# Mutating a minibinder against tRNA 2-selenouridine synthase

The target is tRNA 2-selenouridine synthase from Gammaproteobacteria: MQERHTEQDYRALLIADTPIIDVRAPIEFEQGAMPAAINLPLMNNDERAAVGTCYKQQGSDAALALGHKLVAGEIRQQRMDAWRAACLQNPQGILCCARGGQRSHIVQRWLHEAGIDYPLVDGGYKALRQTAIQATIELAQKPIVLIGGCTGSGKRC

The starting design is a 67-residue minibinder: MIYSESERRERSVLAIFRKVFASGSSSSARRERLEKIYKFLKSLFGDKVRLEDGIIYLGDKPLIEVR

Predicted starting complex, target first:
């Protein structure tokens, strides 16, 4: 049911270039996102800011309630339609939020209620980002040159 | 085995960037993918990442080239 991802699981997601439905706010996505990700936010920037303020002032229960009030009715249906379409187009894909917190679980639950079982990244974007950092550092330490063309052997290249 | 470890490491990183070098891709599709990879790496490493003449660098080390 709730299985934790290992470092090897994160690497497998990167190796497969797994399609990612990133449910973070647009400002978070713009600051950094996996190349295979599309941004279908649970909350837009204003909604995220309002919920964040509510959390600071009134605590997590009030913030959760406000989030459900803001993302309701027609707004929820429109976002649900976009998530459903993306999941159907990408059956091997995965949901992702910042740290695998409430936002991806809420979207996963709503999709499940609509008949779509879709996995989520346990550690969110942060875990994928940290894995990508390590993998890139490892590549940069090897003498592997990914450059086209000739280096000179008497031939014109 | 050493070459087995190297092979696993190469597959991990190369898979992240493989679509830039996919056979049959249009030049606009390759440029778009390269830009997404550059933006992602820039978000990870900041000023250490450069894109010059179709090559992405980490420091002085070339990582990715568009053909």
């Amino acid at each position: 049911m709730q299985e934790r991802h290992t470092e090897q699981d994160y690497r497998a997601l990167l190796i497969a270039d797994t399609p990612i439905i990133d449910v973070r706010a647009p400002i978070e996505f713009e600051q950094g996102a996996m190349p295979a990700a599309i941004n279908l936010p649970l909350m837009n920037n204003d909604e995220r800011a309002a919920v964040g303020t509510c959390y600071k002032q009134q605590g997590s229960d009030a913030a959760l309630a406000l989030g459900h009030k803001l993302v309701a009715g027609e707004i929820r249906q429109q976002r649900m339609d976009a998530w459903r379409a993306a999941c159907l187009q990408n059956p091997q894909g995965i949901l992702c939020c910042a740290r695998g917190g409430q936002r991806s679980h809420i979207v996963q639950r709503w999709l499940h209620e609509a008949g779509i079982d879709y996995p989520l990244v346990d550690g969110g974007y942060k875990a994928l980002r940290q894995t990508a950092i390590q993998a890139t550092i490892e590549l940069a330490q090897k003498p592997i040159v990914l450059i086209g063309g000739c280096t000179g052997s008497g031939k014109r290249c | 085995m050493i070459y087995s470890e190297s092979e696993r490491r190469e597959r991990s990183v190369l898979a992240i960037f493989r679509k830039v070098f996919a056979s049959g891709s249009s030049s606009s599709a390759r440029r778009e993918r390269l830009e997404k990879i550059y933006k992602f790496l820039k978000s990870l490493f900041g000023d250490k990442v450069r894109l010059e003449d179709g090559i992405i660098y980490l420091g002085d080390k070339p990582l990715i080239e568009v053909r």

All structures and binding effects described here are computed, and none has been measured.

1. I37V removes a methyl group from the binder's second helix, where I37 rests on P35 in a target loop. Predicted affinity rises, and this mutant becomes the running best. Valine touches the same proline, so the contacts do not explain the gain, though the smaller side chain may fit more easily.

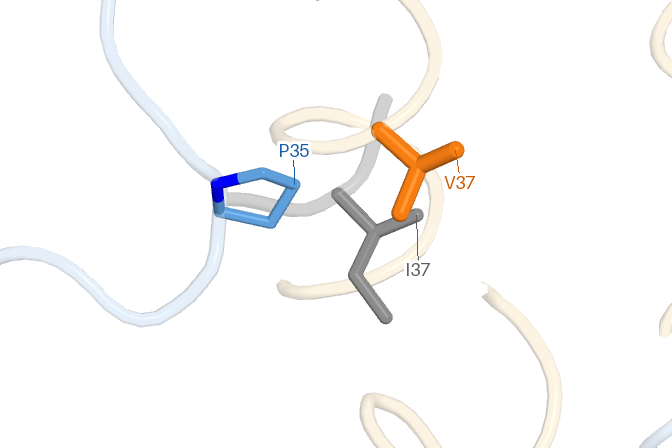
I37V beside target P35, with the old side chain in gray, the new one in orange and target residues in blue. Throughout, dashed lines are the polar contacts of just the one model drawn; the text follows the consensus of the predictions, so the two can differ.

2. F40L/V66I changes a second-helix phenylalanine lying against target A33, M34, P35, Y125 and A132, and a loop valine that grazes target I147. The pair lowers predicted affinity. L40 keeps only M34 and P35, and I66 has no lasting contact, although binder K61 gains a hydrogen bond to the target's A140 backbone. Leucine probably cannot span loop and helix as the ring does.

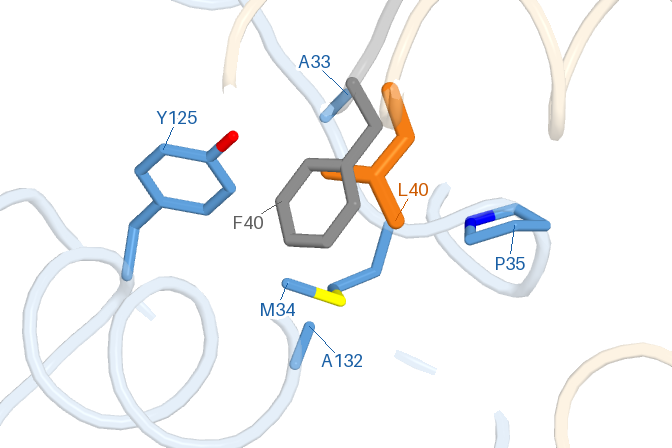
F40L with target A33, M34, P35, Y125 and A132.

3. In L41V/P62R, the second-helix leucine touches target T136, while the third-strand proline has no steady partner. Predicted affinity is about unchanged, and neither mutation is kept. Neither new residue engages the target, but the binder shifts: its E10 forms a salt bridge with target K142, and its L63 trades target A140 for T136. These gains may offset the losses.

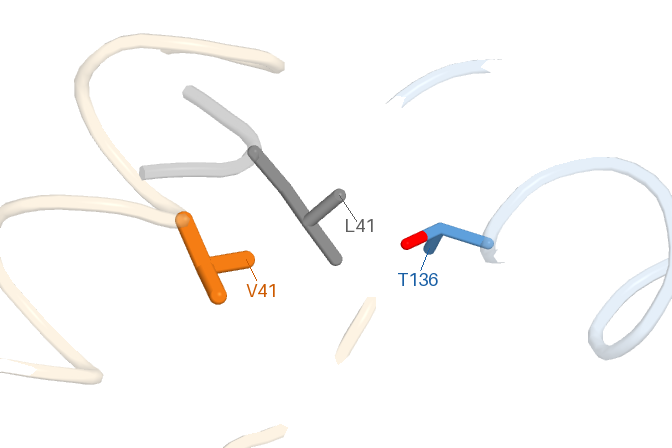
L41V beside target T136.

4. S25D/F45K puts charges in place of a loop serine with no regular target contact and a second-helix phenylalanine covering target I133, T136 and I137. Predicted affinity falls sharply, and no reliable bound structure emerges. The likelier cause is lysine, whose charge would be costly to bury against this largely nonpolar helix face.

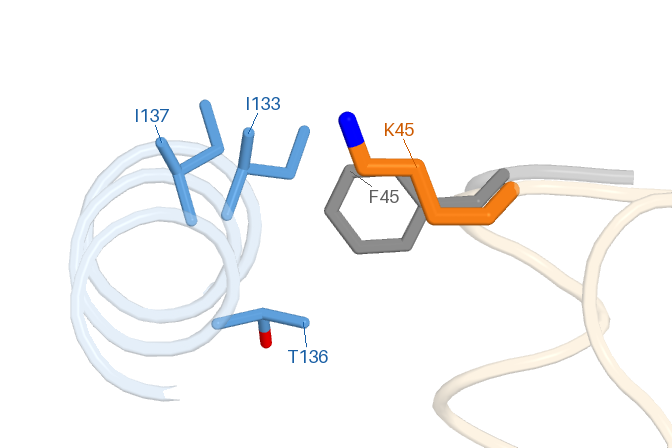
F45K with target I133, T136 and I137.

5. F17V/L58F removes a first-helix ring that contacts target L139 and adds one in the second strand, where L58 brushes target T136 and A140. Predicted affinity drops. In a shifted pose, F58 sits more fully on both residues, but V17 loses its hold and binder L63 leaves A140. The added packing apparently cannot make up for what is lost.

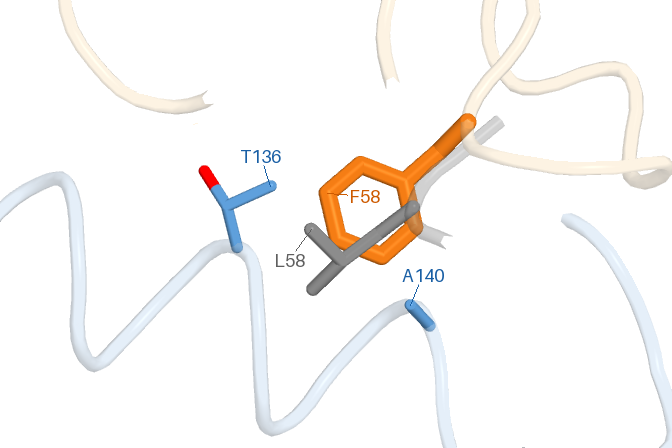
L58F with target T136 and A140.

6. S12L enlarges a first-helix serine that lies against target I15. The result is a fall in predicted affinity. Leucine keeps I15 and also reaches target A135, so the contacts offer no clear explanation.

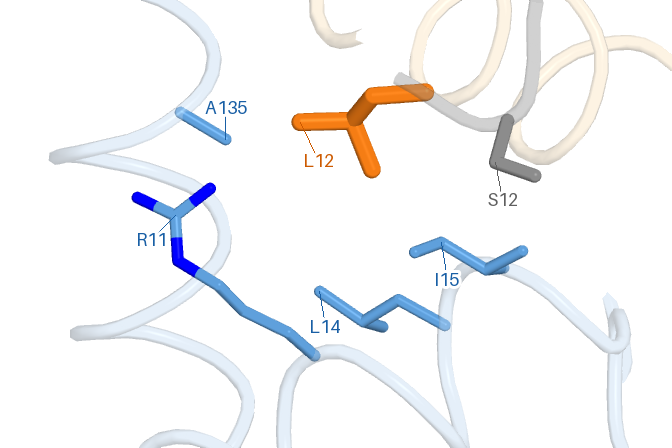
S12L with target R11, L14, I15 and A135, the old binder superposed on the new pose.

7. I16V/V20T alters two first-helix residues, I16, which leans on target L14, and V20, which makes no consistent contact. Predicted affinity holds roughly level, leaving the running best in place. V16 touches target L14 and I15, and T20 hydrogen-bonds to target D17. That bond may only repay the cost of stripping water from both partners.

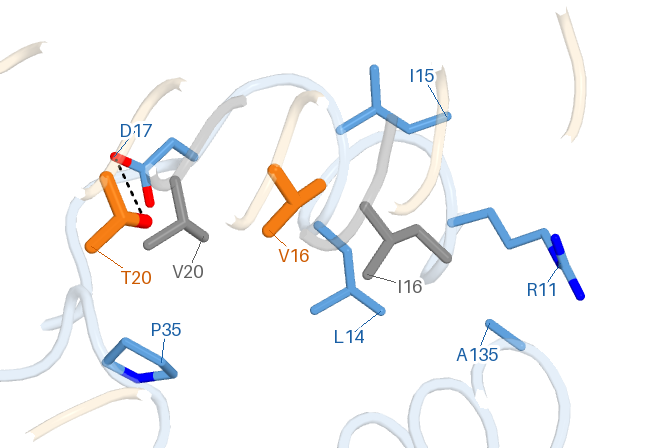
I16V/V20T with target R11, L14, I15, D17, P35 and A135.

8. F45I/E65W replaces the ring over target I133, T136 and I137, along with a third-strand glutamate that just reaches target I147. There is a large loss of predicted affinity, and the binder can no longer be placed with confidence. Isoleucine is nonpolar, so position 45 may need the ring's shape as well as its hydrophobicity, though the bulky tryptophan could also be responsible.

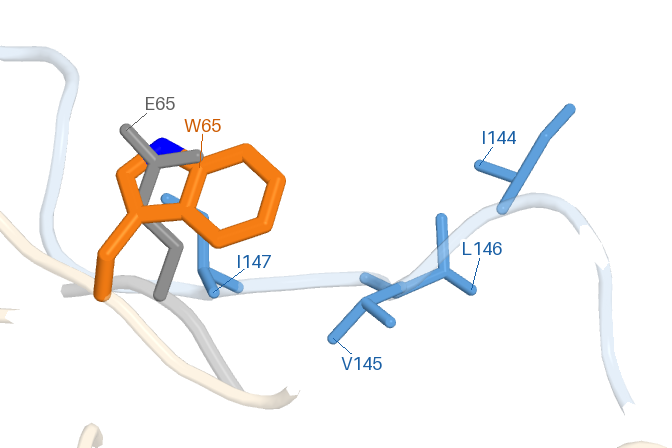
E65W with target I144, V145, L146 and I147.

9. V37I/I64L reverts the valine on target P35 and changes a third-strand isoleucine that skims target V145 and I147. Predicted affinity hardly moves, and the running best keeps V37. I37 still meets P35, L64 has no stable contact, and binder S12 leaves target I15. Either valine's earlier advantage depends on context or I64L compensates for losing it.

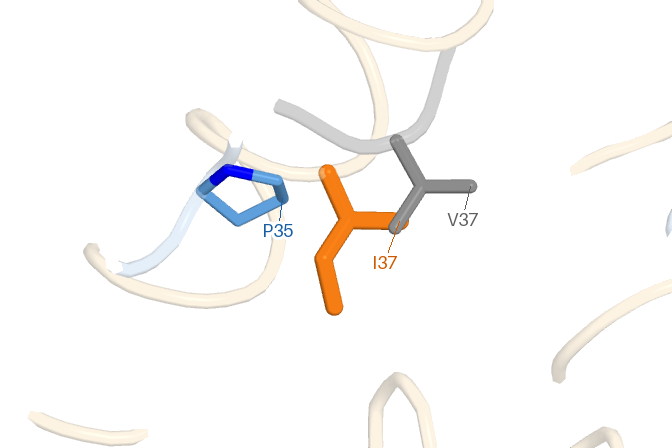
V37I beside target P35.

10. F40Y/L58M adds a hydroxyl to the ring lodged among target A33, M34, P35, Y125 and A132, and swaps the leucine lightly touching target T136 and A140. Predicted affinity falls steeply, with no trustworthy pose to inspect. The site may lack room or a hydrogen-bond partner for the hydroxyl, but the methionine's part cannot be separated out.

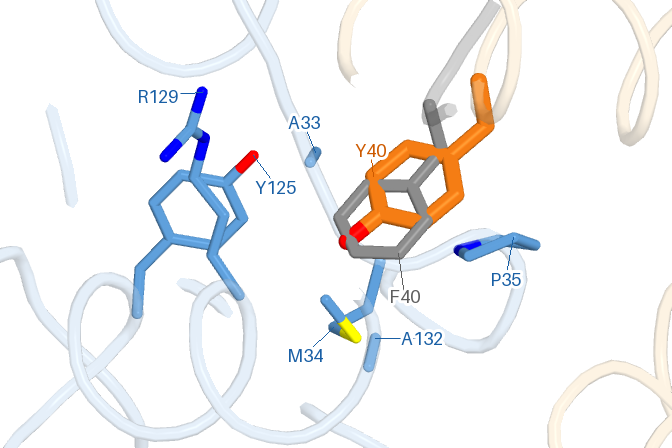
F40Y with target A33, M34, P35, Y125, R129 and A132.

11. A15Q/F45K lengthens a first-helix alanine against target I15 and again substitutes lysine for the ring on target I133, T136 and I137. Predicted affinity is far lower, and the binding mode is uncertain. F45K has now fared this way with two different companions, which strengthens the case against it.

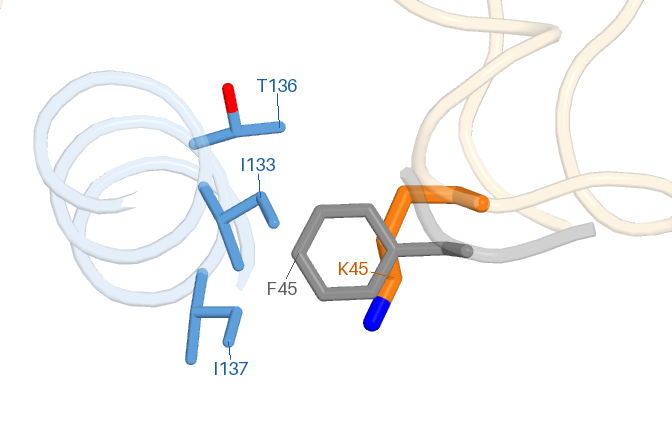
F45K with target I133, T136 and I137.

12. L41Y/F45M changes neighbours one turn apart on the second helix; both touch target T136, and F45 also covers I133 and I137. Predicted affinity declines. Y41 lies against T136 and hydrogen-bonds to it, but M45 reaches neither isoleucine. As the pose shifts, binder S12, F40 and L44 lose target I15, A33 and A132, respectively. The new bond seems a poor exchange for that nonpolar packing.

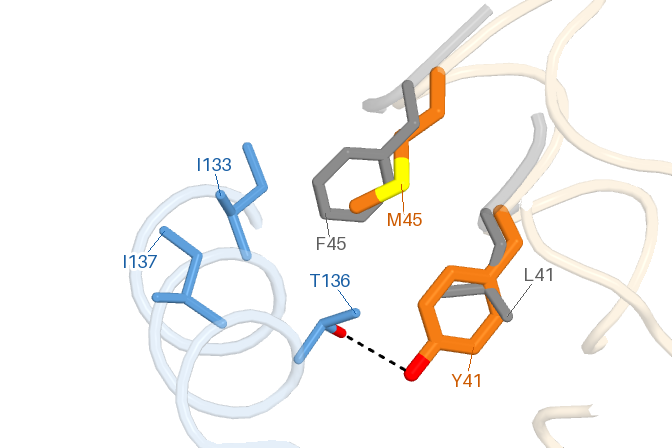
L41Y/F45M with target I133, T136 and I137.

13. S12D/E65K makes the serine on target I15 acidic and reverses the charge of the glutamate at the edge of target I147. Predicted affinity stays about the same, so the running best still carries only I37V. D12 retains I15, and K65 hydrogen-bonds to target L146 through their backbones, which does not require lysine. Binder E10 meets target K142, while binder R9 approaches target R11, where repulsion may cancel any gain.

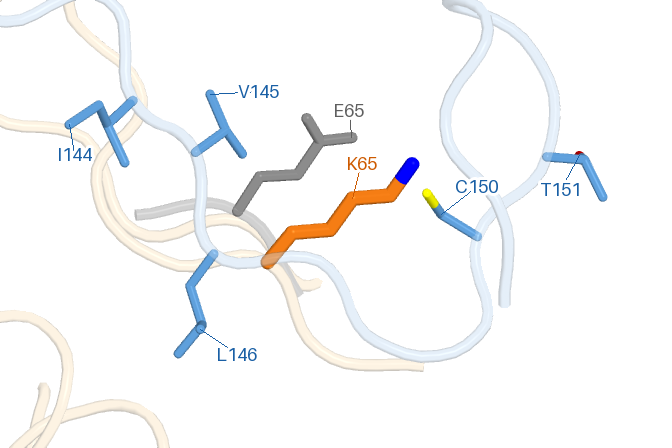
E65K with target I144, V145, L146, C150 and T151.

14. V13S/V20Y replaces two first-helix valines, V13 in glancing contact with target R11 and K142, and V20 without a steady partner. Predicted affinity rises sharply, making this the running best. S13 hydrogen-bonds to target R11 and nestles against A135 and L139. Y20 spreads over target L14, D17, M34, P35 and A36, hydrogen-bonding to the A36 backbone. The binder resettles, bringing its R9 and I16 onto target R11 and its F17 onto A135, while its S12 and L44 release target I15 and A132. Tyrosine plausibly fills a site beyond valine's reach, and serine may let the helix sit closer, but this mutant cannot divide the credit.

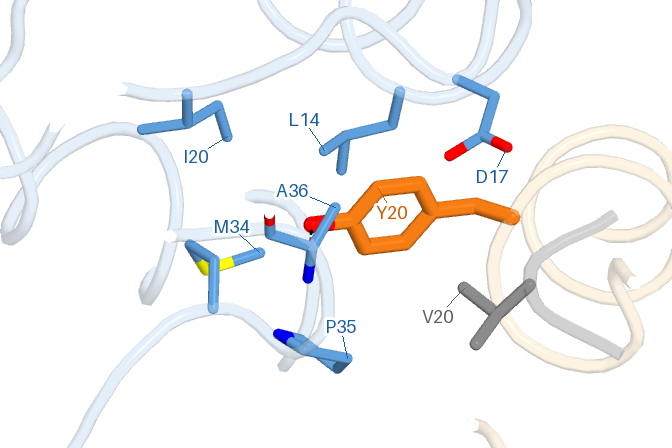
V20Y with target L14, D17, I20, M34, P35 and A36.

15. Y20I changes only the tyrosine that spans target L14, D17 and the M34 to A36 loop. Predicted affinity falls a long way. Isoleucine scarcely reaches P35 and has no hydroxyl for the A36 backbone. Binder K19 and R33 pick up target D17 and P35, but binder F17 leaves A135 and K61 loses its bond to A140. This isolates the tyrosine's importance, probably a matter of reach, ring surface and hydroxyl, a combination that valine and threonine also lack.

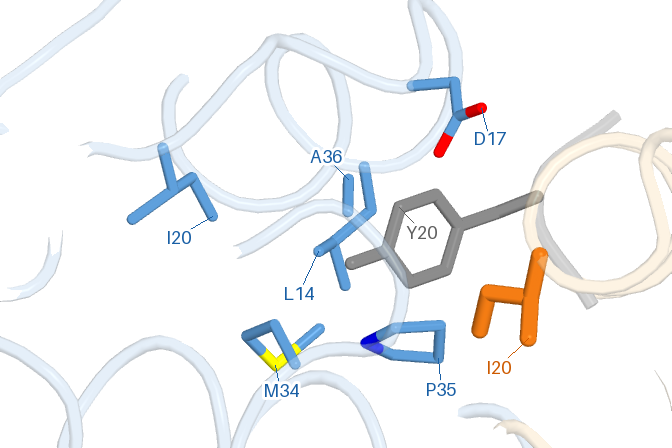
Y20I with target L14, D17, I20, M34, P35 and A36.

16. S13G/K19Q removes the serine side chain engaging target R11, A135 and L139, and neutralizes a first-helix lysine resting on target I15. Predicted affinity goes down, and neither mutation is kept. G13 only grazes target A135, E138 and L139, Q19 moves to target A16, and binder R9 and S12 lose their hydrogen bonds to R11. The loss of this network, or glycine's tendency to loosen helices, could explain the fall, though K19Q may contribute.

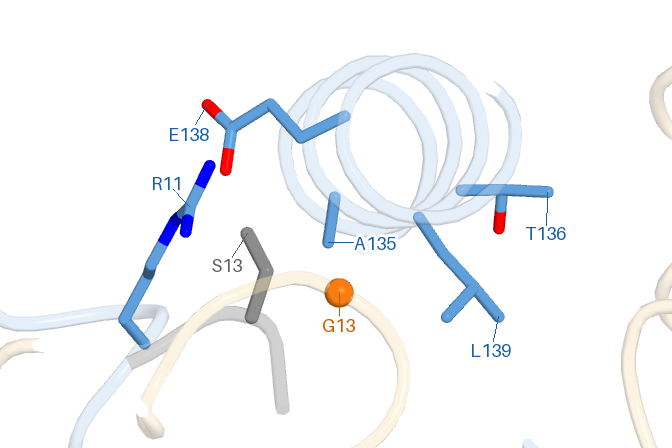
S13G with target R11, A135, T136, E138 and L139.

The best design overall is mutant 14, V13S/V20Y/I37V relative to the start, with a confidently modelled interface and far higher predicted affinity: MIYSESERRERSSLAIFRKYFASGSSSSARRERLEKVYKFLKSLFGDKVRLEDGIIYLGDKPLIEVR

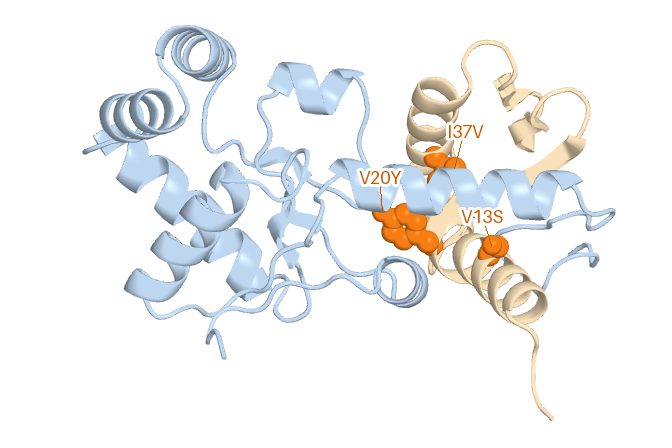
The final complex, with the target pale blue, the binder pale orange and the side chains that differ from the start as orange spheres.

The predictions favor a binder that lays aromatic rings from two helices around the target's A33 to A36 loop and along its helix bearing I133 and L139. The clearest case is tyrosine at binder position 20, which both packs and bonds to the loop backbone. Phenylalanine is favored at 40 to bridge loop and helix, at 45 to cover target I133, T136 and I137, and at 17 against target L139, although each was changed only alongside another mutation.

Around these rings, the predictions favor a small polar serine at binder position 13, facing target R11, and, less firmly, valine at 37 against target P35. Salt bridges from binder R33 to target D17 and binder K39 to target E30, and bonds from binder K61 to the target backbone, are also modelled but were not tested by mutation.

The changes to avoid are those that accompany lower predicted affinity: a short branched side chain at binder position 20, lysine or an aliphatic residue at 45, leucine or tyrosine at 40, valine at 17, glycine at 13 and leucine at 12. Extra contacts elsewhere are not predicted to make up for a lost ring in any of these mutants.